The starting design was an antibody Fv directed at a bacterial MTH1187 family thiamine-binding protein. Structures and binding outcomes were all computed, and none was checked by experiment.

Target sequence: MATASLTISADTGDGIREYVAIALDVLDELGIHYELTSMATNMEGDVATLCHALTLIHERCHAHGAVRVGSLLKIDDRIDTAQTLASKIQHVQAYRARASAKG

Starting design: VH: QVQLQQSRAELARPGASVKMSCKASGYTFTNYFMQWVKQRPGQALEWIGYINTQDGATKNNQKFKDKATLTADKSSSTAYMQLSSLTSDDSAVYYCARGLITFGYWGQGTTLTVSS VL: DIVLTQSPAILSVTPGDSVSLSCRASQSASYILHWYQQRSHESPRLLITYFNSRRSGIPSRFSGNGSGTDFTLNINSVETEDFGMYFCQQAFDFIATFGGGTKLEIK

This is the structural model for those sequences.
Amino acid sequence: MATASLTISADTGDGIREYVAIALDVLDELGIHYELTSMATNMEGDVATLCHALTLIHERCHAHGAVRVGSLLKIDDRIDTAQTLASKIQHVQAYRARASAKG
Amino acid sequence: QVQLQQSRAELARPGASVKMSCKASGYTFTNYFMQWVKQRPGQALEWIGYINTQDGATKNNQKFKDKATLTADKSSSTAYMQLSSLTSDDSAVYYCARGLITFGYWGQGTTLTVSS
Amino acid sequence: DIVLTQSPAILSVTPGDSVSLSCRASQSASYILHWYQQRSHESPRLLITYFNSRRSGIPSRFSGNGSGTDFTLNINSVETEDFGMYFCQQAFDFIATFGGGTKLEIK
């Protein structure tokens, strides 16, 4: 399992929120677990599924009239341990606690 | 599991207003648009409009712009539709549905009967 | 607005028959065409999205195809639970419209 962050932009006369809704519909359709943040949609899944989701999001945005779609997908893929959105947060919190104790 | 629970059947007189509700559960309410659809007995589905549950912005079928008012309450995960100046033509089943492009989850419907 | 015209209005068949239901758009819907089933006294149920993508949990006897303005829902070997109304829906430019429906009934 990989974790990823995704941002989407669309150059249209319509609101960006409608195109974000298209993206969320794709994630639901493919069974991808995600969490929205103020900066990005954070996701987890295998790399092939995450890339397929991105392709489908672009196709659907264009079908709805976006003439230009931009995206950024950052994938963190580890094979040496199981990784989820929750486990990444816990790892950062534990690191910060250890760093503070040494100070 | 996603569920949309709509309010009970309504009886109303011509000229009155009614406000019906659609309570969402099993997902993050503000992540999805909520749709409203009318269906008179034996007839096709007719799109009324949608609300962006995060900021309250709406888009309505022009036919319903003076008939239906859509609102949402984030704290209760509930969408509302108010129908005003009721006539017998407003007698129908009204559905809420989650989504913007595809209507993947539907409420059970609220039957409105307008009679004198 | 895009007008969706469904035909035939009524289709009478025997279980086991294969059928095709037509939906024609008044102008291009950019493949943003969806199919719903509504059994008697039930809410609509989404079957097919984006003209040919079958939703998870929908039996494989349902399929969709189409291009441009002409779209078809196919039901191979109709089963008794398939009788009811079928609607097409488009959402181009975030405006939803529905077709008039096709009633699939037992012969």

Residues are numbered sequentially along each chain, and those not marked heavy or light belong to the target. The Fv lay across an acidic helix spanning Arg17 to Leu30, with CDR-H3 over its middle. The heavy chain also reached strand residues Tyr34 and Leu36, and the light chain met a second helix at Arg60, Ala63 and His64. Salt bridges joined heavy Asp55 to Arg17 and heavy Arg98 to Asp28.

## Variant 1

Heavy R98Y+L100V and light F92W+F94L altered both CDR3 loops. Heavy Arg98 had paired with Asp28, and heavy Leu100 had rested on Glu18 and Ala21. Light Phe92 had grazed Ala63, while light Phe94 had covered Asp14, Glu18, Tyr19 and Ile22. Predicted binding was far weaker, and no reliable arrangement of the complex emerged. Losing the salt bridge and shrinking two hydrophobic contacts may both have contributed.

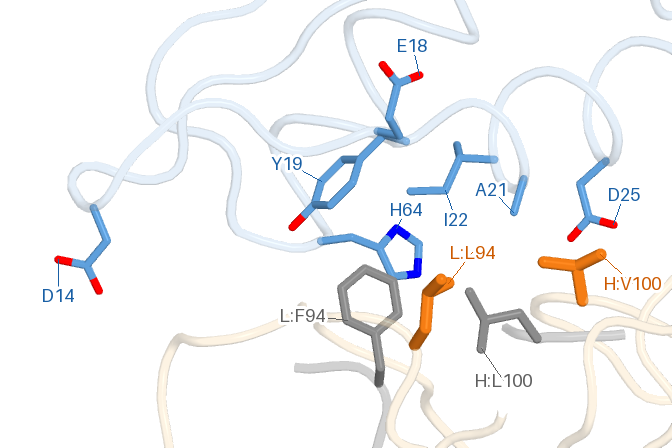
Light F94L and heavy L100V near Glu18, Ala21 and Ile22, with old side chains gray, new ones orange and target residues blue. In every panel, a dashed line is a polar contact in that particular model; the description keeps to bonds found in a majority of the models.

## Variant 2

Heavy Y32H replaced a tyrosine that hydrogen-bonded to Asp28 and Tyr34. The mutation was predicted to improve binding, and the variant became the current lead. Heavy His32 gave up those bonds and settled against Leu24, while light Thr49 and Ser56 gained contacts with Glu29. The smaller ring may have let the Fv reseat itself, although heavy Tyr50 lost its bond to Glu18.

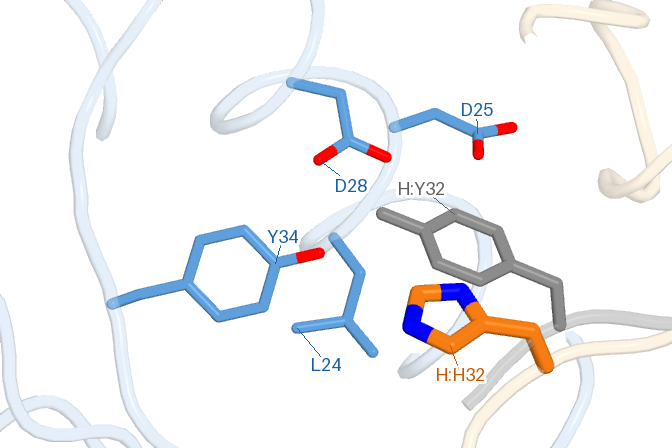
Heavy Y32H with Leu24, Asp28 and Tyr34.

## Variant 3

Light R55Y exchanged an arginine lying against Glu29. Predicted binding was essentially unchanged, so the lead stood. The tyrosine touched both Asp28 and Glu29, a gain perhaps offset by contacts lost at light Thr49 and Ser56.

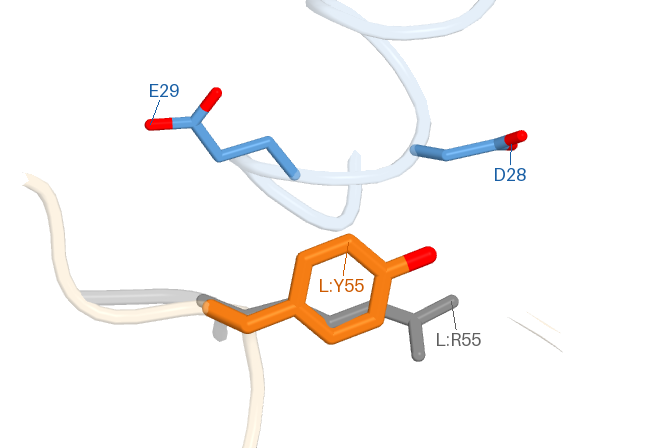
Light R55Y beside Asp28 and Glu29.

## Variant 4

Heavy A57D added a charge in CDR-H2, where the alanine had no persistent target contact. It was predicted to leave binding about the same and was not kept. The aspartate also stayed clear of the target, which probably explains the indifference.

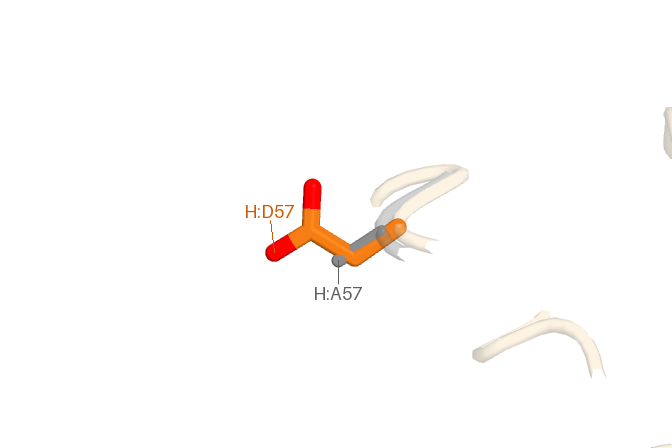
Heavy A57D, with no target residue close enough to draw.

## Variant 5

Heavy N31Y and light A91Q enlarged residues that touched Leu36 and skimmed His64, respectively. The predicted stability of the complex hardly moved, and the lead was retained. Both larger side chains merely reproduced the old contacts. New interactions from CDR-H3 to Asp25 and Asp28 brought no evident benefit.

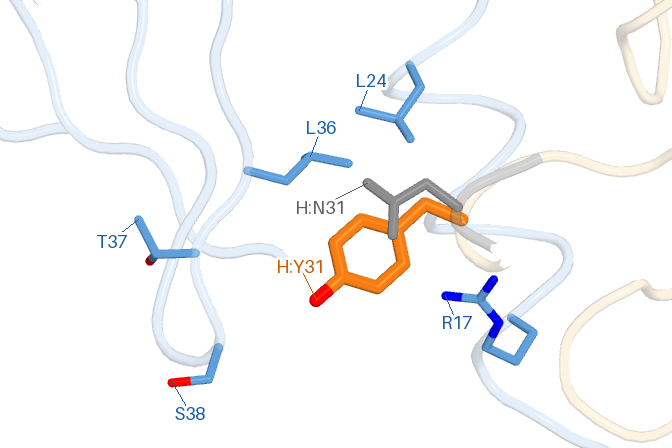
Heavy N31Y near Leu24 and Leu36.

## Variant 6

Heavy F33Y+N52F was combined with light A29V+R55Y. Heavy Phe33 had contacted Arg17, Glu18 and Ala21, and heavy Asn52 had only brushed Arg17. Light Arg55 had lain on Glu29, and light Ala29 had no partner. The set was predicted to stabilize the complex and became the current lead.

Heavy Phe52 now lay against Arg17, heavy Tyr33 kept only Ala21, and heavy Arg98 gained a hydrogen bond to Tyr34. Light Tyr55 again spanned Asp28 and Glu29, while light Val29 made no contact. Aromatic rings pair well with arginine, and light R55Y had been neutral alone, so the heavy mutations were plausible but unproven contributors.

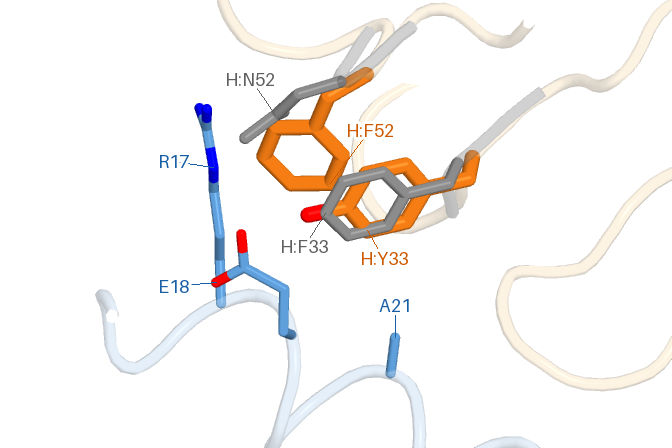
Heavy F33Y+N52F with Arg17, Glu18 and Ala21.

## Variant 7

Heavy R98N replaced the partner of Asp28 and Tyr34, and light F94Y modified a ring resting on Glu18. Together they were predicted to weaken binding and were dropped. Light Tyr94 preserved its contact, but the short, neutral heavy Asn98 no longer engaged the target. The missing salt bridge and hydrogen bond were the likelier cause.

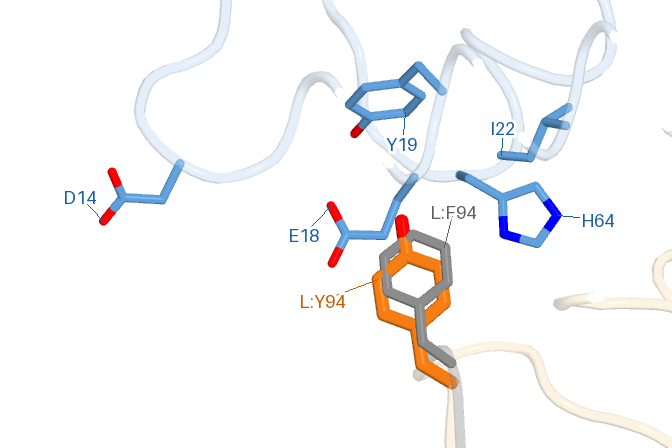
Light F94Y near Glu18, Tyr19 and Ile22.

## Variant 8

Heavy N31D altered a contact with Leu36, and light I95P changed a CDR-L3 residue with no lasting target contact. Predicted binding was stronger, making this the current lead. Heavy Asp31 still touched Leu36, and light Pro95 remained off the target. Heavy Leu100 and Ile101 gained backbone hydrogen bonds to Asp25, while light Phe92 and Phe94 each lost a contact. Proline may have reshaped its loop, but the mutated residues' own contacts did not explain the gain.

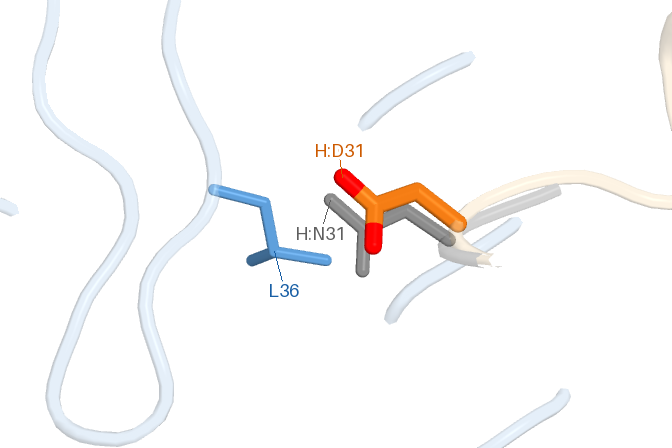
Heavy N31D beside Leu36.

## Variant 9

Light T49K+S53D+Y55F+S56T rebuilt the cluster around Glu29. Light Thr49, a framework residue, and light Ser53 had hydrogen-bonded to it, light Ser56 had bonded backbone to backbone, and light Tyr55 had covered it and Asp28. The mutations were predicted to destabilize the complex severely, leaving no dependable binding geometry, and were discarded. Light Asp53 may have repelled Glu29, and the long light Lys49 may have fitted poorly despite its complementary charge.

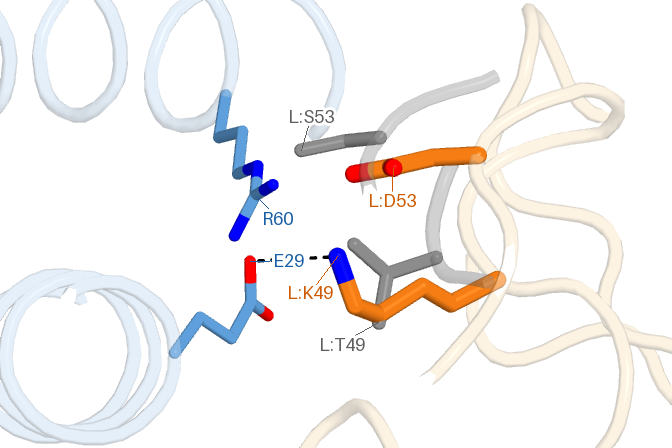
Light T49K+S53D with Glu29 and Arg60.

## Variant 10

Heavy D31E+D55E+R98L+L100V changed all three heavy loops. In that order, the old residues had engaged Leu36; Arg17; Asp28 and Tyr34; and Glu18, Ala21 and Asp25. Predicted binding was much weaker, with the Fv's placement uncertain, and the lead stood. Leucine cannot form the Asp28 salt bridge, a likely cost, although this variant also shared heavy L100V with variant 1.

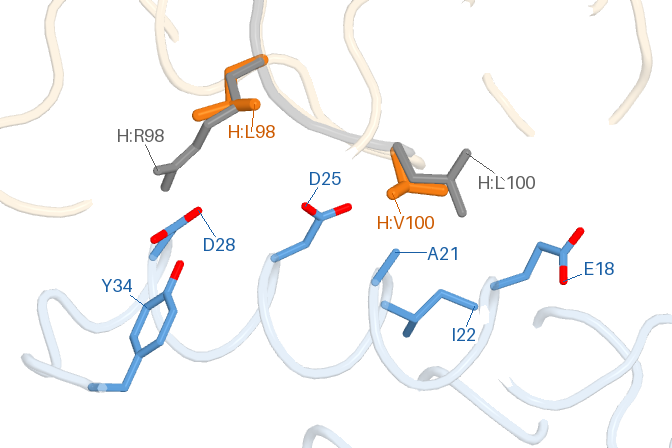
Heavy R98L+L100V laid onto the earlier design's pose, near Ala21, Asp25, Asp28 and Tyr34.

## Variant 11

Heavy D31T+F52E+Y105I and light Y55R replaced residues touching Leu36, Arg17, Asp28 and the Asp28–Glu29 pair, respectively. The combination was predicted to impair binding and was set aside. Heavy Thr31 kept its contact, and heavy Glu52 even formed a salt bridge with Arg17. However, heavy Ile105 left Asp28, light Arg55 made only glancing contact, and heavy Arg98 and Leu100 lost hydrogen bonds to Tyr34 and Asp25. The new ion pair apparently could not offset these losses.

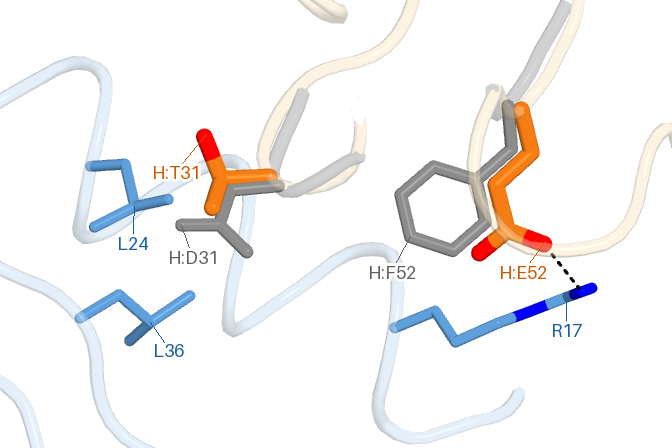
Heavy D31T+F52E with Arg17, Leu24 and Leu36.

## Variant 12

Heavy H32Y+F52S+L100F came with light V29I, at a position away from the target. Heavy His32 had touched Leu24 and Tyr34, heavy Phe52 had covered Arg17, and heavy Leu100 had met Glu18, Ala21 and Asp25. Predicted binding was weaker, so the lead stayed. Heavy Phe100 additionally reached Ile22, but heavy Ser52 scarcely met Arg17. Heavy Tyr32 bonded to Tyr34, while heavy Arg98 ceased to. Removing the ring beside Arg17 and reversing the mutation of variant 2 were both plausible costs.

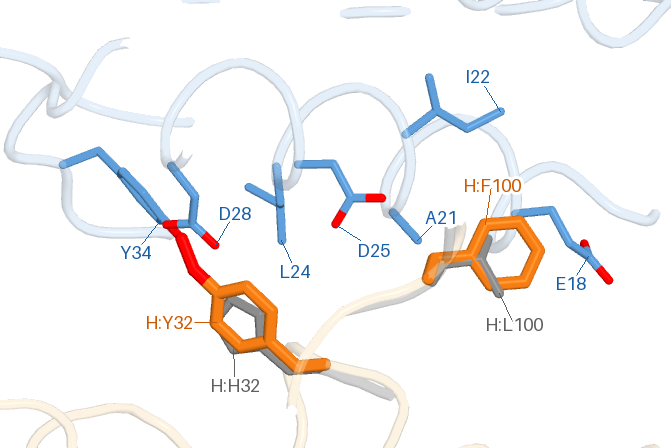
Heavy H32Y+L100F with Ala21, Ile22, Leu24 and Tyr34.

## Variant 13

Heavy L100F alone enlarged the leucine that lay on Glu18 and Ala21 and bonded to Asp25 through its backbone. It was predicted to strengthen binding and gave a new lead. The phenylalanine kept all those interactions and added Ile22, probably burying more nonpolar helix surface. In variant 12, the accompanying mutations had evidently masked this benefit.

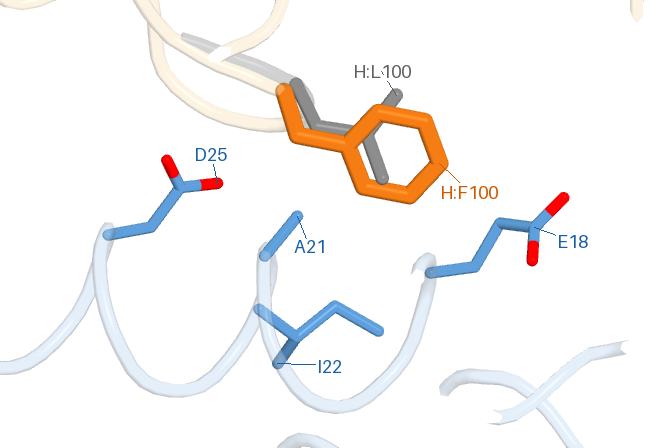
Heavy L100F with Glu18, Ala21, Ile22 and Asp25.

## Variant 14

Heavy D55K reversed the charge paired with Arg17, and light I32F enlarged a residue nestled against Ala63 and His64. The pair was predicted to impair binding greatly and was not adopted. Heavy Lys55 lost contact with the target, consistent with repulsion by Arg17. Light Phe32 kept only Ala63, and its bulk may have contributed to light Tyr31 losing that same residue and heavy Thr102 losing its backbone bond to Asp25.

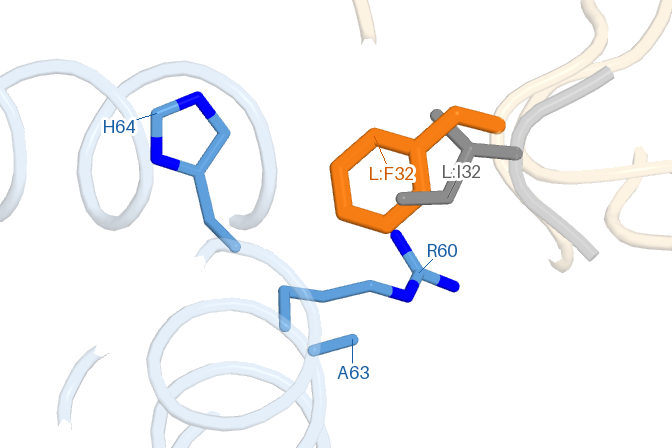
Light I32F near Arg60, Ala63 and His64.

## Variant 15

Heavy T28M+F100N was joined by light I32E+S53N. Heavy Thr28 had no partner, whereas heavy Phe100 had spanned Glu18, Ala21 and Ile22. Light Ile32 had touched Ala63 and His64, and light Ser53 had bonded to Glu29. Predicted binding was far weaker, and the lead was unchanged.

Heavy Asn100 retained only Ala21 and the Asp25 backbone bond, and heavy Met28 made no contact. Light Glu32 hydrogen-bonded to His64, but light Tyr50 lost its hold there, and light Asn53 no longer bonded to Glu29. Placing polar groups at two hydrophobic contacts was a likely cause.

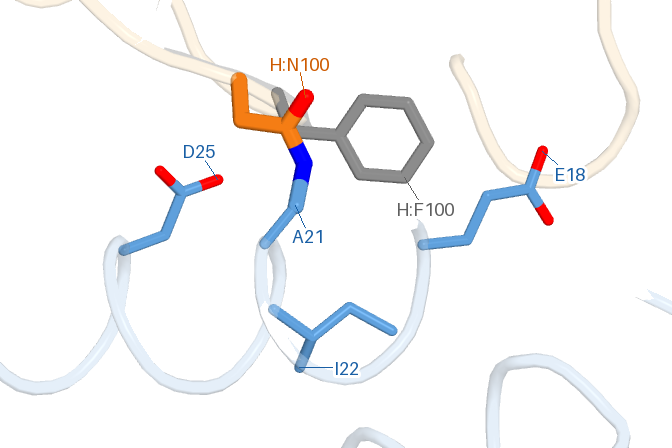
Heavy F100N with Glu18, Ala21, Ile22 and Asp25.

## Final design and target preferences

Variant 13 was the best overall, carrying heavy N31D+Y32H+F33Y+N52F+L100F and light A29V+R55Y+I95P. Its interface was modelled with confidence, and its predicted binding was far stronger than that of the starting design.

Final design: VH: QVQLQQSRAELARPGASVKMSCKASGYTFTDHYMQWVKQRPGQALEWIGYIFTQDGATKNNQKFKDKATLTADKSSSTAYMQLSSLTSDDSAVYYCARGFITFGYWGQGTTLTVSS VL: DIVLTQSPAILSVTPGDSVSLSCRASQSVSYILHWYQQRSHESPRLLITYFNSRYSGIPSRFSGNGSGTDFTLNINSVETEDFGMYFCQQAFDFPATFGGGTKLEIK

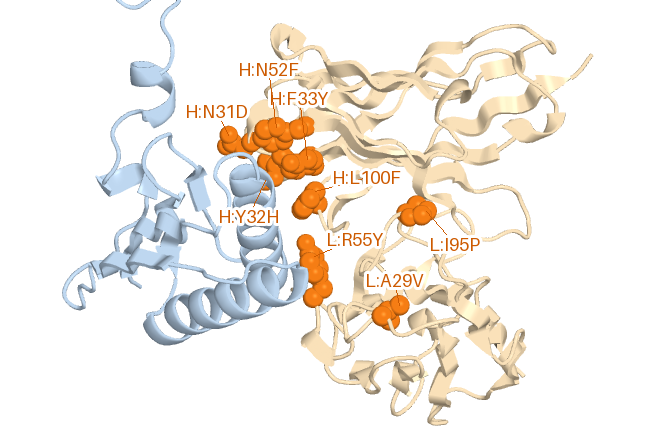
The final complex, with the target pale blue, the binder pale orange and the side chains that differ from the start as orange spheres.

The predictions favored phenylalanine at heavy 100, covering Ala21 and Ile22, and histidine over tyrosine at heavy 32, beside Leu24. Both preferences were shown by single mutations.

The remaining preferences were inferred from combined mutations. Asp28 was best served by arginine at heavy 98, and Arg17 by aspartate at heavy 55 with an aromatic ring at heavy 52. Asp25 accepted backbone hydrogen bonds from heavy 100 to 102. Glu29 suited small hydroxyl side chains at light 49 and 53, while Ala63 and His64 suited isoleucine at light 32, with light Tyr50 alongside.

The predictions argued against removing either salt bridge, placing like charges beside Arg17 or Glu29, and putting small or polar residues at heavy 100 or bulky or charged ones at light 32.